Side-chain replacements in a minibinder against a thioredoxin-like protein

The target was a thioredoxin-like fold domain-containing protein from an Actinomycetota bacterium.

Target sequence: MTKMEILHMPGCSCCNQAIGYAENLKKEFDLEVETIDMTKNPEVVDKYNIRTSPGIVINGKLVSIGETTEQDMRKLLQEEQSK

Starting minibinder: SPEEERDAEELLSKLSAALEKNAKKMSEKVYNRVKEIIERFQKRRSEITLENLREIIKILYESGNHDIAWEMLQIILEYIKKARARNQ

Backbone model:
């Protein structure tokens, strides 16, 4: 089971896109998705030293920041599974 | 408590300073919306809630003012950390 955390901000349309891509990717990967509101979770902001939204965390590692695509997220999941 | 009031005053001073520093980078409409929320905090400390603080970030992000949103988020998160530490 691959675990993905999507770090998001209120009012962030790119964040909503990334969340939607993750839901689609559940159909292709054994994937658990959690969304984390950065305005409510200062420890997450500090842990990853994140300054851009969204953040994509796969199995505890921040692997993407900012606007992304479903294909880029798929590639990141493929890379994690090849480990 | 005196600690709560000091932290609230620091929050409002820093949010106001960040808003005025960045006033020329945002539309007058966005500036006025954020200013109005901060003024409500200045008039009534009970208005300082996570929901109202979150609304400031939402306004800035929706309007494309991402750098300013991140600046204000750091101020807000510092305040939240202090409030949580006081209550332990």
């Amino acid at each position: 089971m691959t675990k993905m955390e999507i770090l998001h901000m209120p009012g962030c349309s790119c964040c909503n896109q990334a969340i939607g891509y993750a839901e689609n990717l559940k159909k292709e990967f054994d994937l658990e998705v959690e969304t984390i509101d950065m305005t409510k979770n200062p420890e997450v902001v500090d842990k990853y030293n994140i300054r851009t939204s969204p953040g994509i965390v796969i199995n505890g590692k921040l692997v993407s920041i900012g606007e992304t695509t479903e294909q880029d997220m798929r590639k990141l999941l493929q890379e994690e599974q090849s480990k | 408590s005196p600690e709560e009031e000091r932290d609230a005053e620091e929050l409002l001073s820093k949010l106001s300073a960040a808003l005025e520093k960045n006033a020329k980078k945002m539309s007058e409409k966005v500036y006025n919306r954020v200013k109005e929320i901060i003024e409500r905090f200045q008039k009534r400390r009970s208005e300082i809630t996570l929901e109202n603080l979150r609304e400031i970030i939402k306004i800035l992000y929706e309007s494309g003012n991402h750098d300013i949103a991140w600046e204000m988020l750091q101020i807000i998160l510092e305040y939240i950390k202090k409030a949580r530490a006081r209550n332990q």

All structures and binding effects were computed rather than measured, with designs compared by a model's scoring of the interface.

Round 1. I57L/N65Y raised computed binding over the starting binder. In helix 3, I57 had rested on target P10 and T39, whereas L57 met P10 and M9, a hydrophobic pair plausibly suited to leucine. Binder Y61 gained a hydrogen bond to target S53. Loop position 65 made no stable contact with either side chain, so L57 was the likelier contributor, although it was not tested alone. This design became the parent.

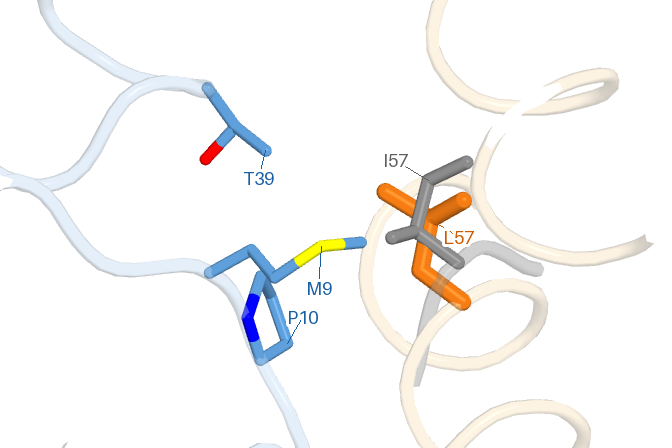
I57L beside target M9, P10 and T39, with the old side chain gray, the new one orange and target residues blue. Dashes in these pictures mark polar contacts in a single prediction; only those that persist from model to model count as bonds in the text.

Round 2. L73R/K81P/R84M was far inferior to the parent by the score, and the binder could not be placed reliably. In the parent's helix 4, L73 touched target M9, K81 formed a salt bridge with target D46, and R84 hydrogen-bonded to the backbone of target K40. A charge against methionine, a proline within a helix and the removal of polar partners were all possible causes.

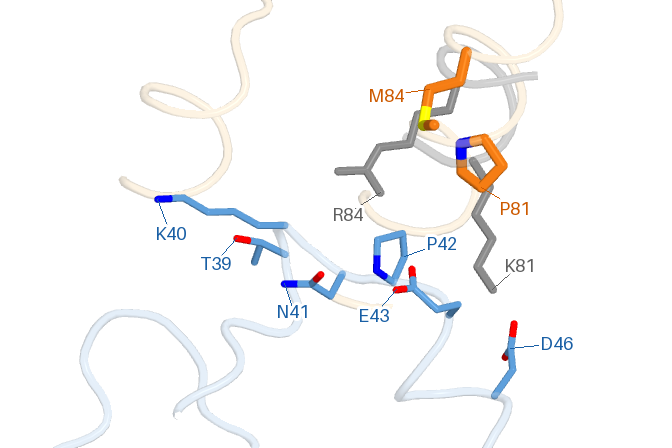
R84M and K81P, superposed on the parent's pose, near target K40, P42 and D46.

Round 3. With K58A/Y61M/A69G, computed binding went up sharply. A58 settled against target P10, which the lysine had only grazed. M61 kept the tyrosine's contacts with target M9 and G11 but gave up C12 and the hydrogen bond to S53, while position 69 remained marginal to target M9. Smaller side chains may have let the helices fit this target loop better. All three replacements were carried forward.

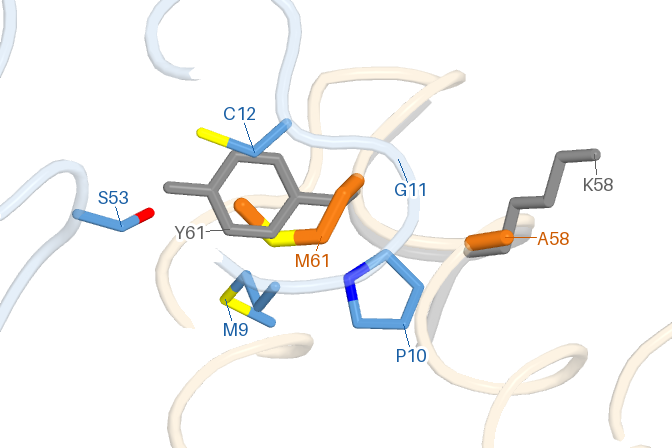
Y61M and K58A with target M9, P10, G11, C12 and S53.

Round 4. R54E/L73I sent computed binding far down and yielded no dependable complex. The parent's R54 had lain against target P10, formed a salt bridge with D37 and hydrogen-bonded to T39. Glutamate would be expected to repel that aspartate, although a poor fit of the β-branched I73 against target M9 could also have contributed.

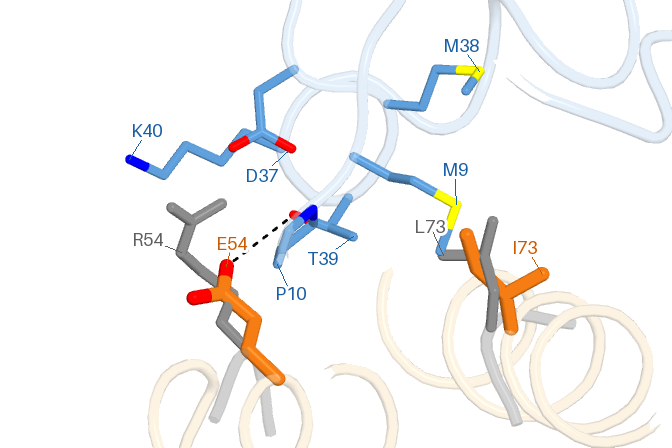
R54E and L73I near target M9, P10, D37 and T39.

Round 5. The score placed L50S/L57V far below the parent. S50 lost the faint contact of L50 with target T39 and K40. V57 lay on target P10 and T39 and no longer reached M9, much like the original isoleucine, suggesting that valine filled this site less well than leucine.

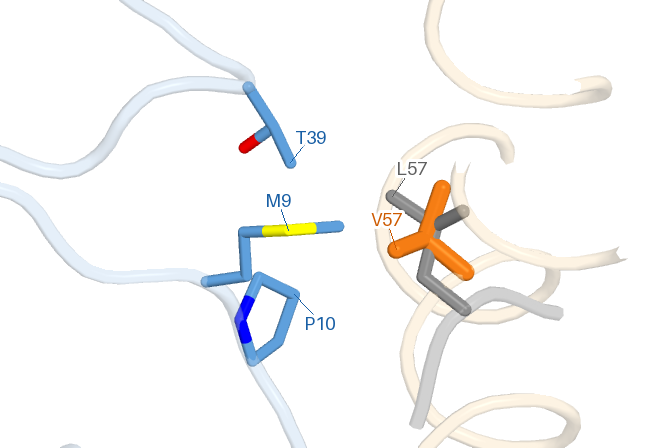
L57V with target M9, P10 and T39.

Round 6. L57R/L73F/R84K proved greatly inferior by the score, and its bound position was uncertain. Both binder leucines that had met target M9 were altered, one gaining charge and the other bulk. K84 preserved the positive charge, but perhaps not the arginine's reach to the target's K40 backbone and E43.

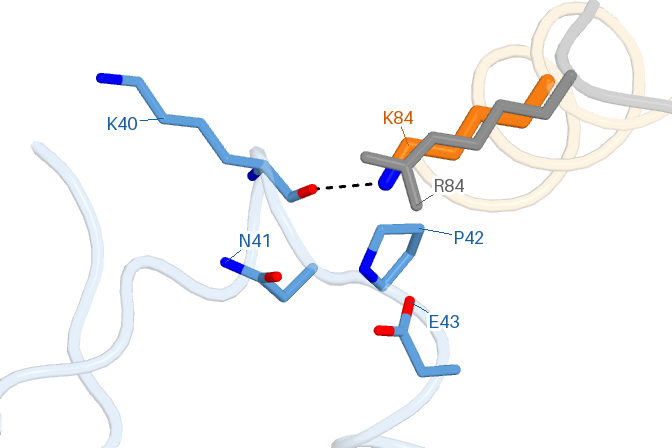
R84K near target K40, N41, P42 and E43.

Round 7. Computed binding fell steeply with R54S/K81I. S54 and I81 still touched target P10 and P42, respectively, but the salt bridges to target D37 and D46 were gone, as was the hydrogen bond to T39. The remaining packing apparently could not make up for these combined losses.

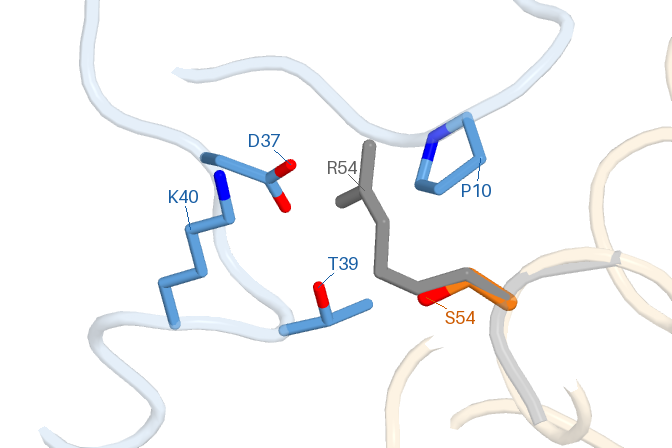
R54S with target P10, D37, T39 and K40.

Round 8. E62R/L77M was inferior to the parent by the score. R62 lay against target G11 as the glutamate had, and M77 retained the leucine's contacts with target P42 and V45. The contacts therefore did not explain the decline.

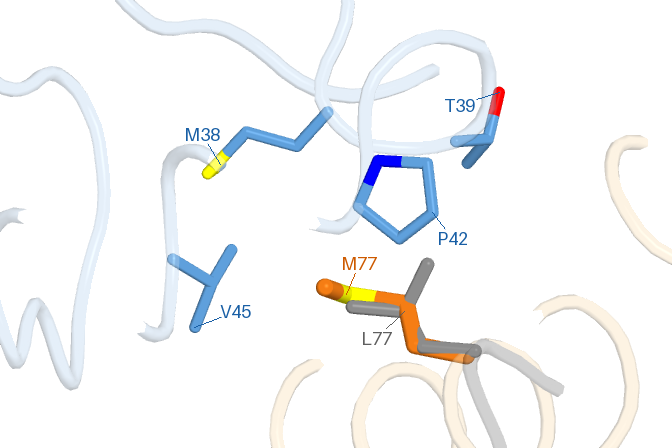
L77M beside target M38, T39, P42 and V45.

Round 9. H66K/Q74L was superior by the score and became the new parent. In helix 4, K66 brushed target C14, where H66 had had no persistent partner, and L74 stayed at the fringe of target V45, as Q74 had. Such light contacts offered little explanation, although both new residues generally favor helices and might have steadied this one.

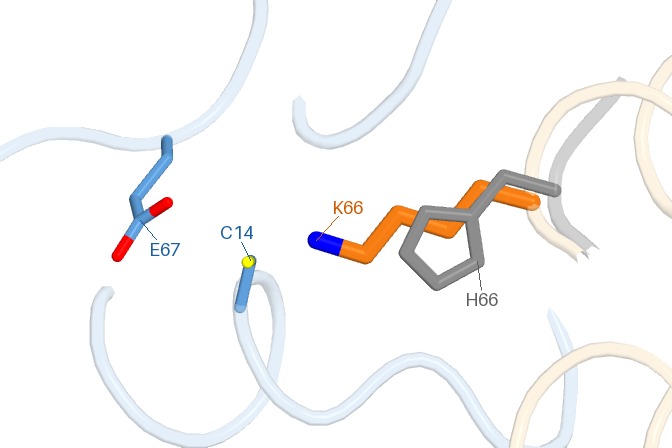
H66K with target C14 and E67.

Round 10. After L57V/M61G, computed binding went down. V57 held on to target M9 and P10 this time, but G61 only skimmed target G11, where the parent's methionine had covered M9, G11 and C12. Binder K66 gained a hydrogen bond to the backbone of target S53. That gain seemingly did not offset the lost packing or the flexibility that glycine brings to a helix.

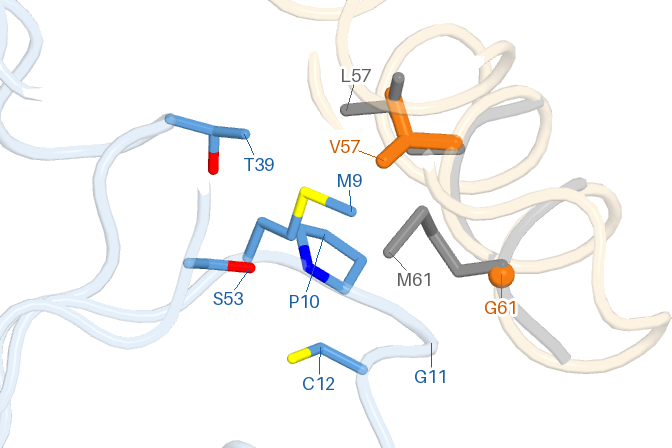
L57V and M61G near target M9, P10, G11 and C12.

Round 11. R54Q/W70M/L77V left computed binding essentially unchanged, and the parent was kept. Q54 retained target P10 and the hydrogen bond to T39, shedding both the salt bridge to D37 and a like-charge approach to K40, effects that may have cancelled. M70 preserved the tryptophan's packing with target M9, R51, T52 and S53, but lost M38, I50 and the hydrogen bond to the R51 backbone. V77 still met target P42 and V45, and binder I80 joined it on P42.

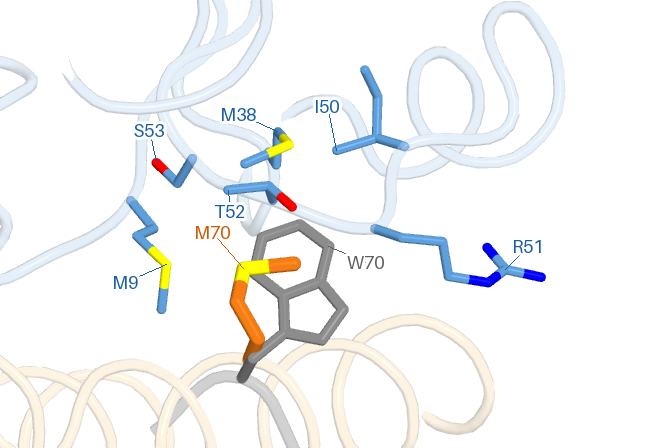
W70M among target M9, M38, I50, R51, T52 and S53.

Round 12. E62M/R84A produced a large drop in computed binding. M62 maintained the contact with target G11, whereas A84 lost both the hydrogen bond to the target's K40 backbone and the packing against P42. The contacts pointed to the missing arginine, without excluding a cost at position 62.

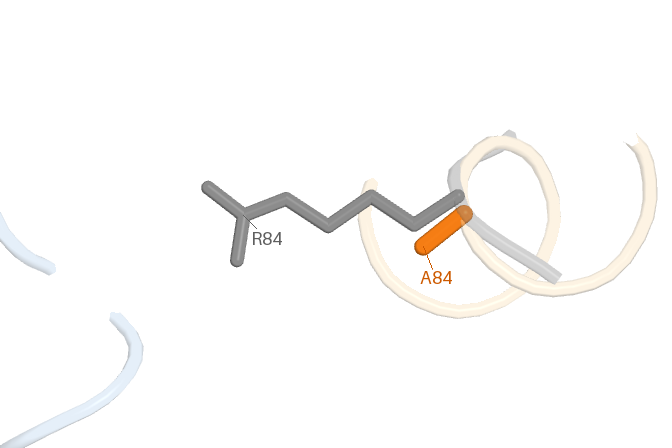
R84A, with the parent superposed on the variant's pose.

Round 13. By the score, R54K/L57M was far inferior. K54 kept the salt bridge to target D37 and the like-charge proximity to K40, but lacked the hydrogen bond to T39. M57 lost target M9, and binder M61 lost target C12. Together with round 11, this suggested that the hydrogen bond or the leucine's fit mattered more than a positive charge at position 54.

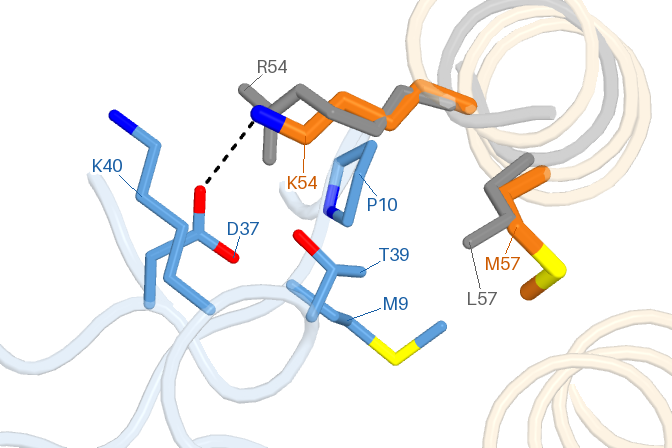
R54K and L57M with target M9, P10, D37, T39 and K40.

Round 14. L57F/W70F/L73R lowered computed binding greatly, and no trustworthy arrangement of the two chains emerged. All three parent residues had converged on target M9. A ring at 57 may have crowded this cluster and R73 may have buried a charge in it, while F70 lacked the indole NH needed to bond to the target's R51 backbone.

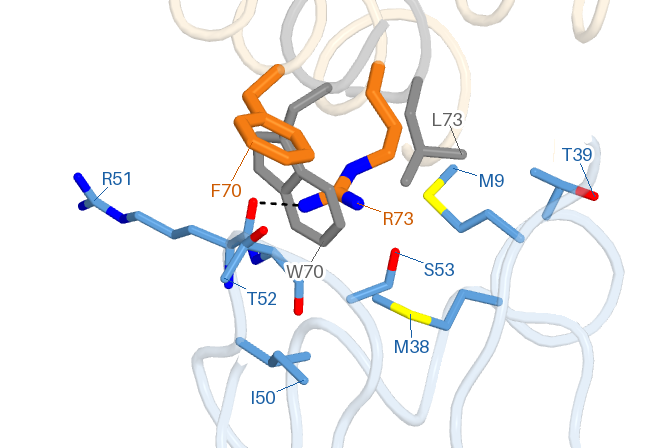
W70F and L73R near target M9, M38, I50 and R51.

Round 15. For A58W/M61Q/L77P, computed binding went far down. W58 extended from target P10 to G11, but Q61 lost target C12 and P77 lost target V45. Proline probably distorted helix 4, and the bulky tryptophan or polar glutamine may also have suited the target loop poorly. New packing by binder L50 and I80 did not compensate.

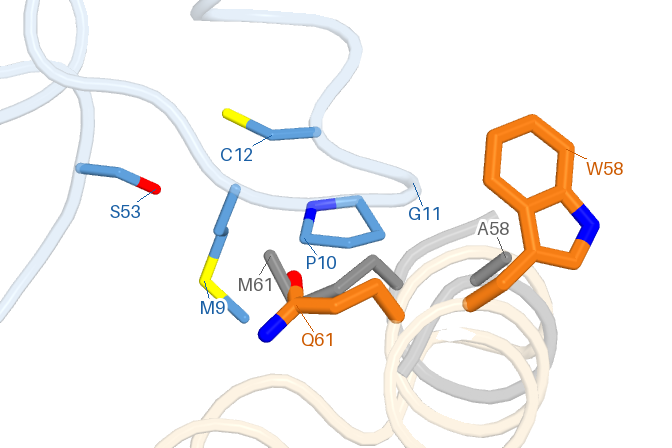
M61Q and A58W beside target M9, P10, G11 and C12.

Round 16. E28K/R54Q/M72F was about level with the parent by the score and was not adopted. Binder positions 28 and 72 had no lasting contact with the target before or after. Q54 again kept target P10 and the hydrogen bond to T39, supporting the inference that the salt bridge to D37 was dispensable.

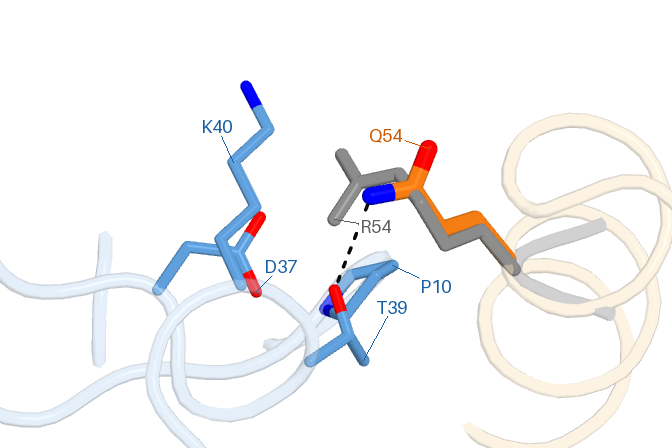
R54Q with target P10, D37, T39 and K40.

Round 17. G69L/L77I/R84E was much inferior by the score, leaving the binding mode unresolved. L69 added bulk where glycine had lain near target M9, and I77 altered the shape presented to target P42 and V45. The side chain of E84 could not donate the arginine's hydrogen bond to the target's K40 backbone. Any of these could have been responsible.

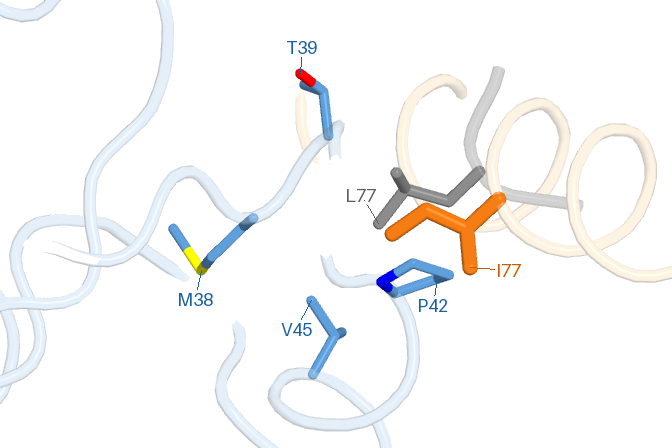
L77I near target M38, T39, P42 and V45.

Round 18. Computed binding declined with R54Q/E62L, and the binder moved on the target. Q54 still hydrogen-bonded to target T39, but L62 lay on target P10 rather than G11. Binder residues 54, 57 and 58 all left that proline, and L57 exchanged target M9 for T39. Because R54Q had twice been tolerated, E62L was the more probable cause.

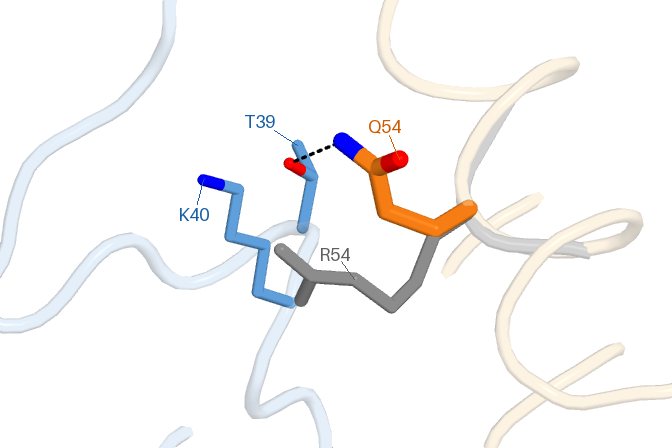
R54Q with target T39 and K40, the parent superposed on the variant's pose.

Round 19. L50W/L57I came out far inferior by the score. W50 pressed against target T39 and K40 more fully than L50 had, but I57 lost target P10 and scarcely reached M9. Binder W70 also lost its hydrogen bond to target R51, and binder K81 its packing on target P42. Extra contact at the rim apparently did not repay these losses.

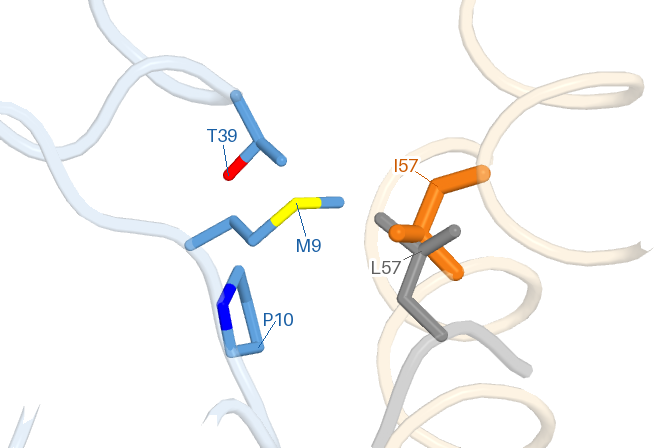
L57I beside target M9, P10 and T39.

The best design was that of round 9, which carried I57L/K58A/Y61M/N65Y/H66K/A69G/Q74L and was far superior to the start by the score. Its interface was predicted with confidence.

Final minibinder: SPEEERDAEELLSKLSAALEKNAKKMSEKVYNRVKEIIERFQKRRSEITLENLREILAILMESGYKDIGWEMLLIILEYIKKARARNQ

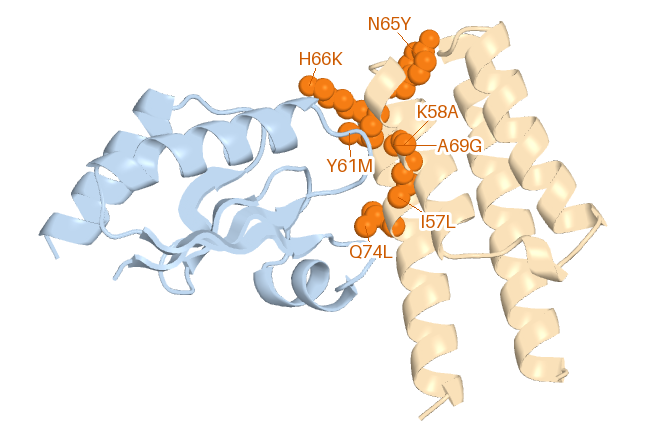
The final complex, with the target pale blue, the binder pale orange and side chains that differ from the start as orange spheres.

Overall, the predictions favored a close, largely nonpolar fit of binder helices 3 and 4 around the target loop from M9 to C12. Because replacements were always combined, the preference at each position remained an inference. The favored binder had leucines at 57 and 73, methionine at 61 and small residues at 58 and 69. W70 spanned target M9, M38 and I50 to S53, and L77 covered target P42 and V45, although methionine and valine, respectively, were tolerated in one variant.

Around this core, the predictions favored arginine or glutamine at binder position 54 to hydrogen-bond to target T39, E62 beside target G11, K81 paired with target D46, and R84 reaching the backbone of target K40. Changes to avoid, as judged by computed binding, included replacing L57, E62, L73 or R84, introducing charge near target M9, removing the side chain at 61, and placing proline in helix 4.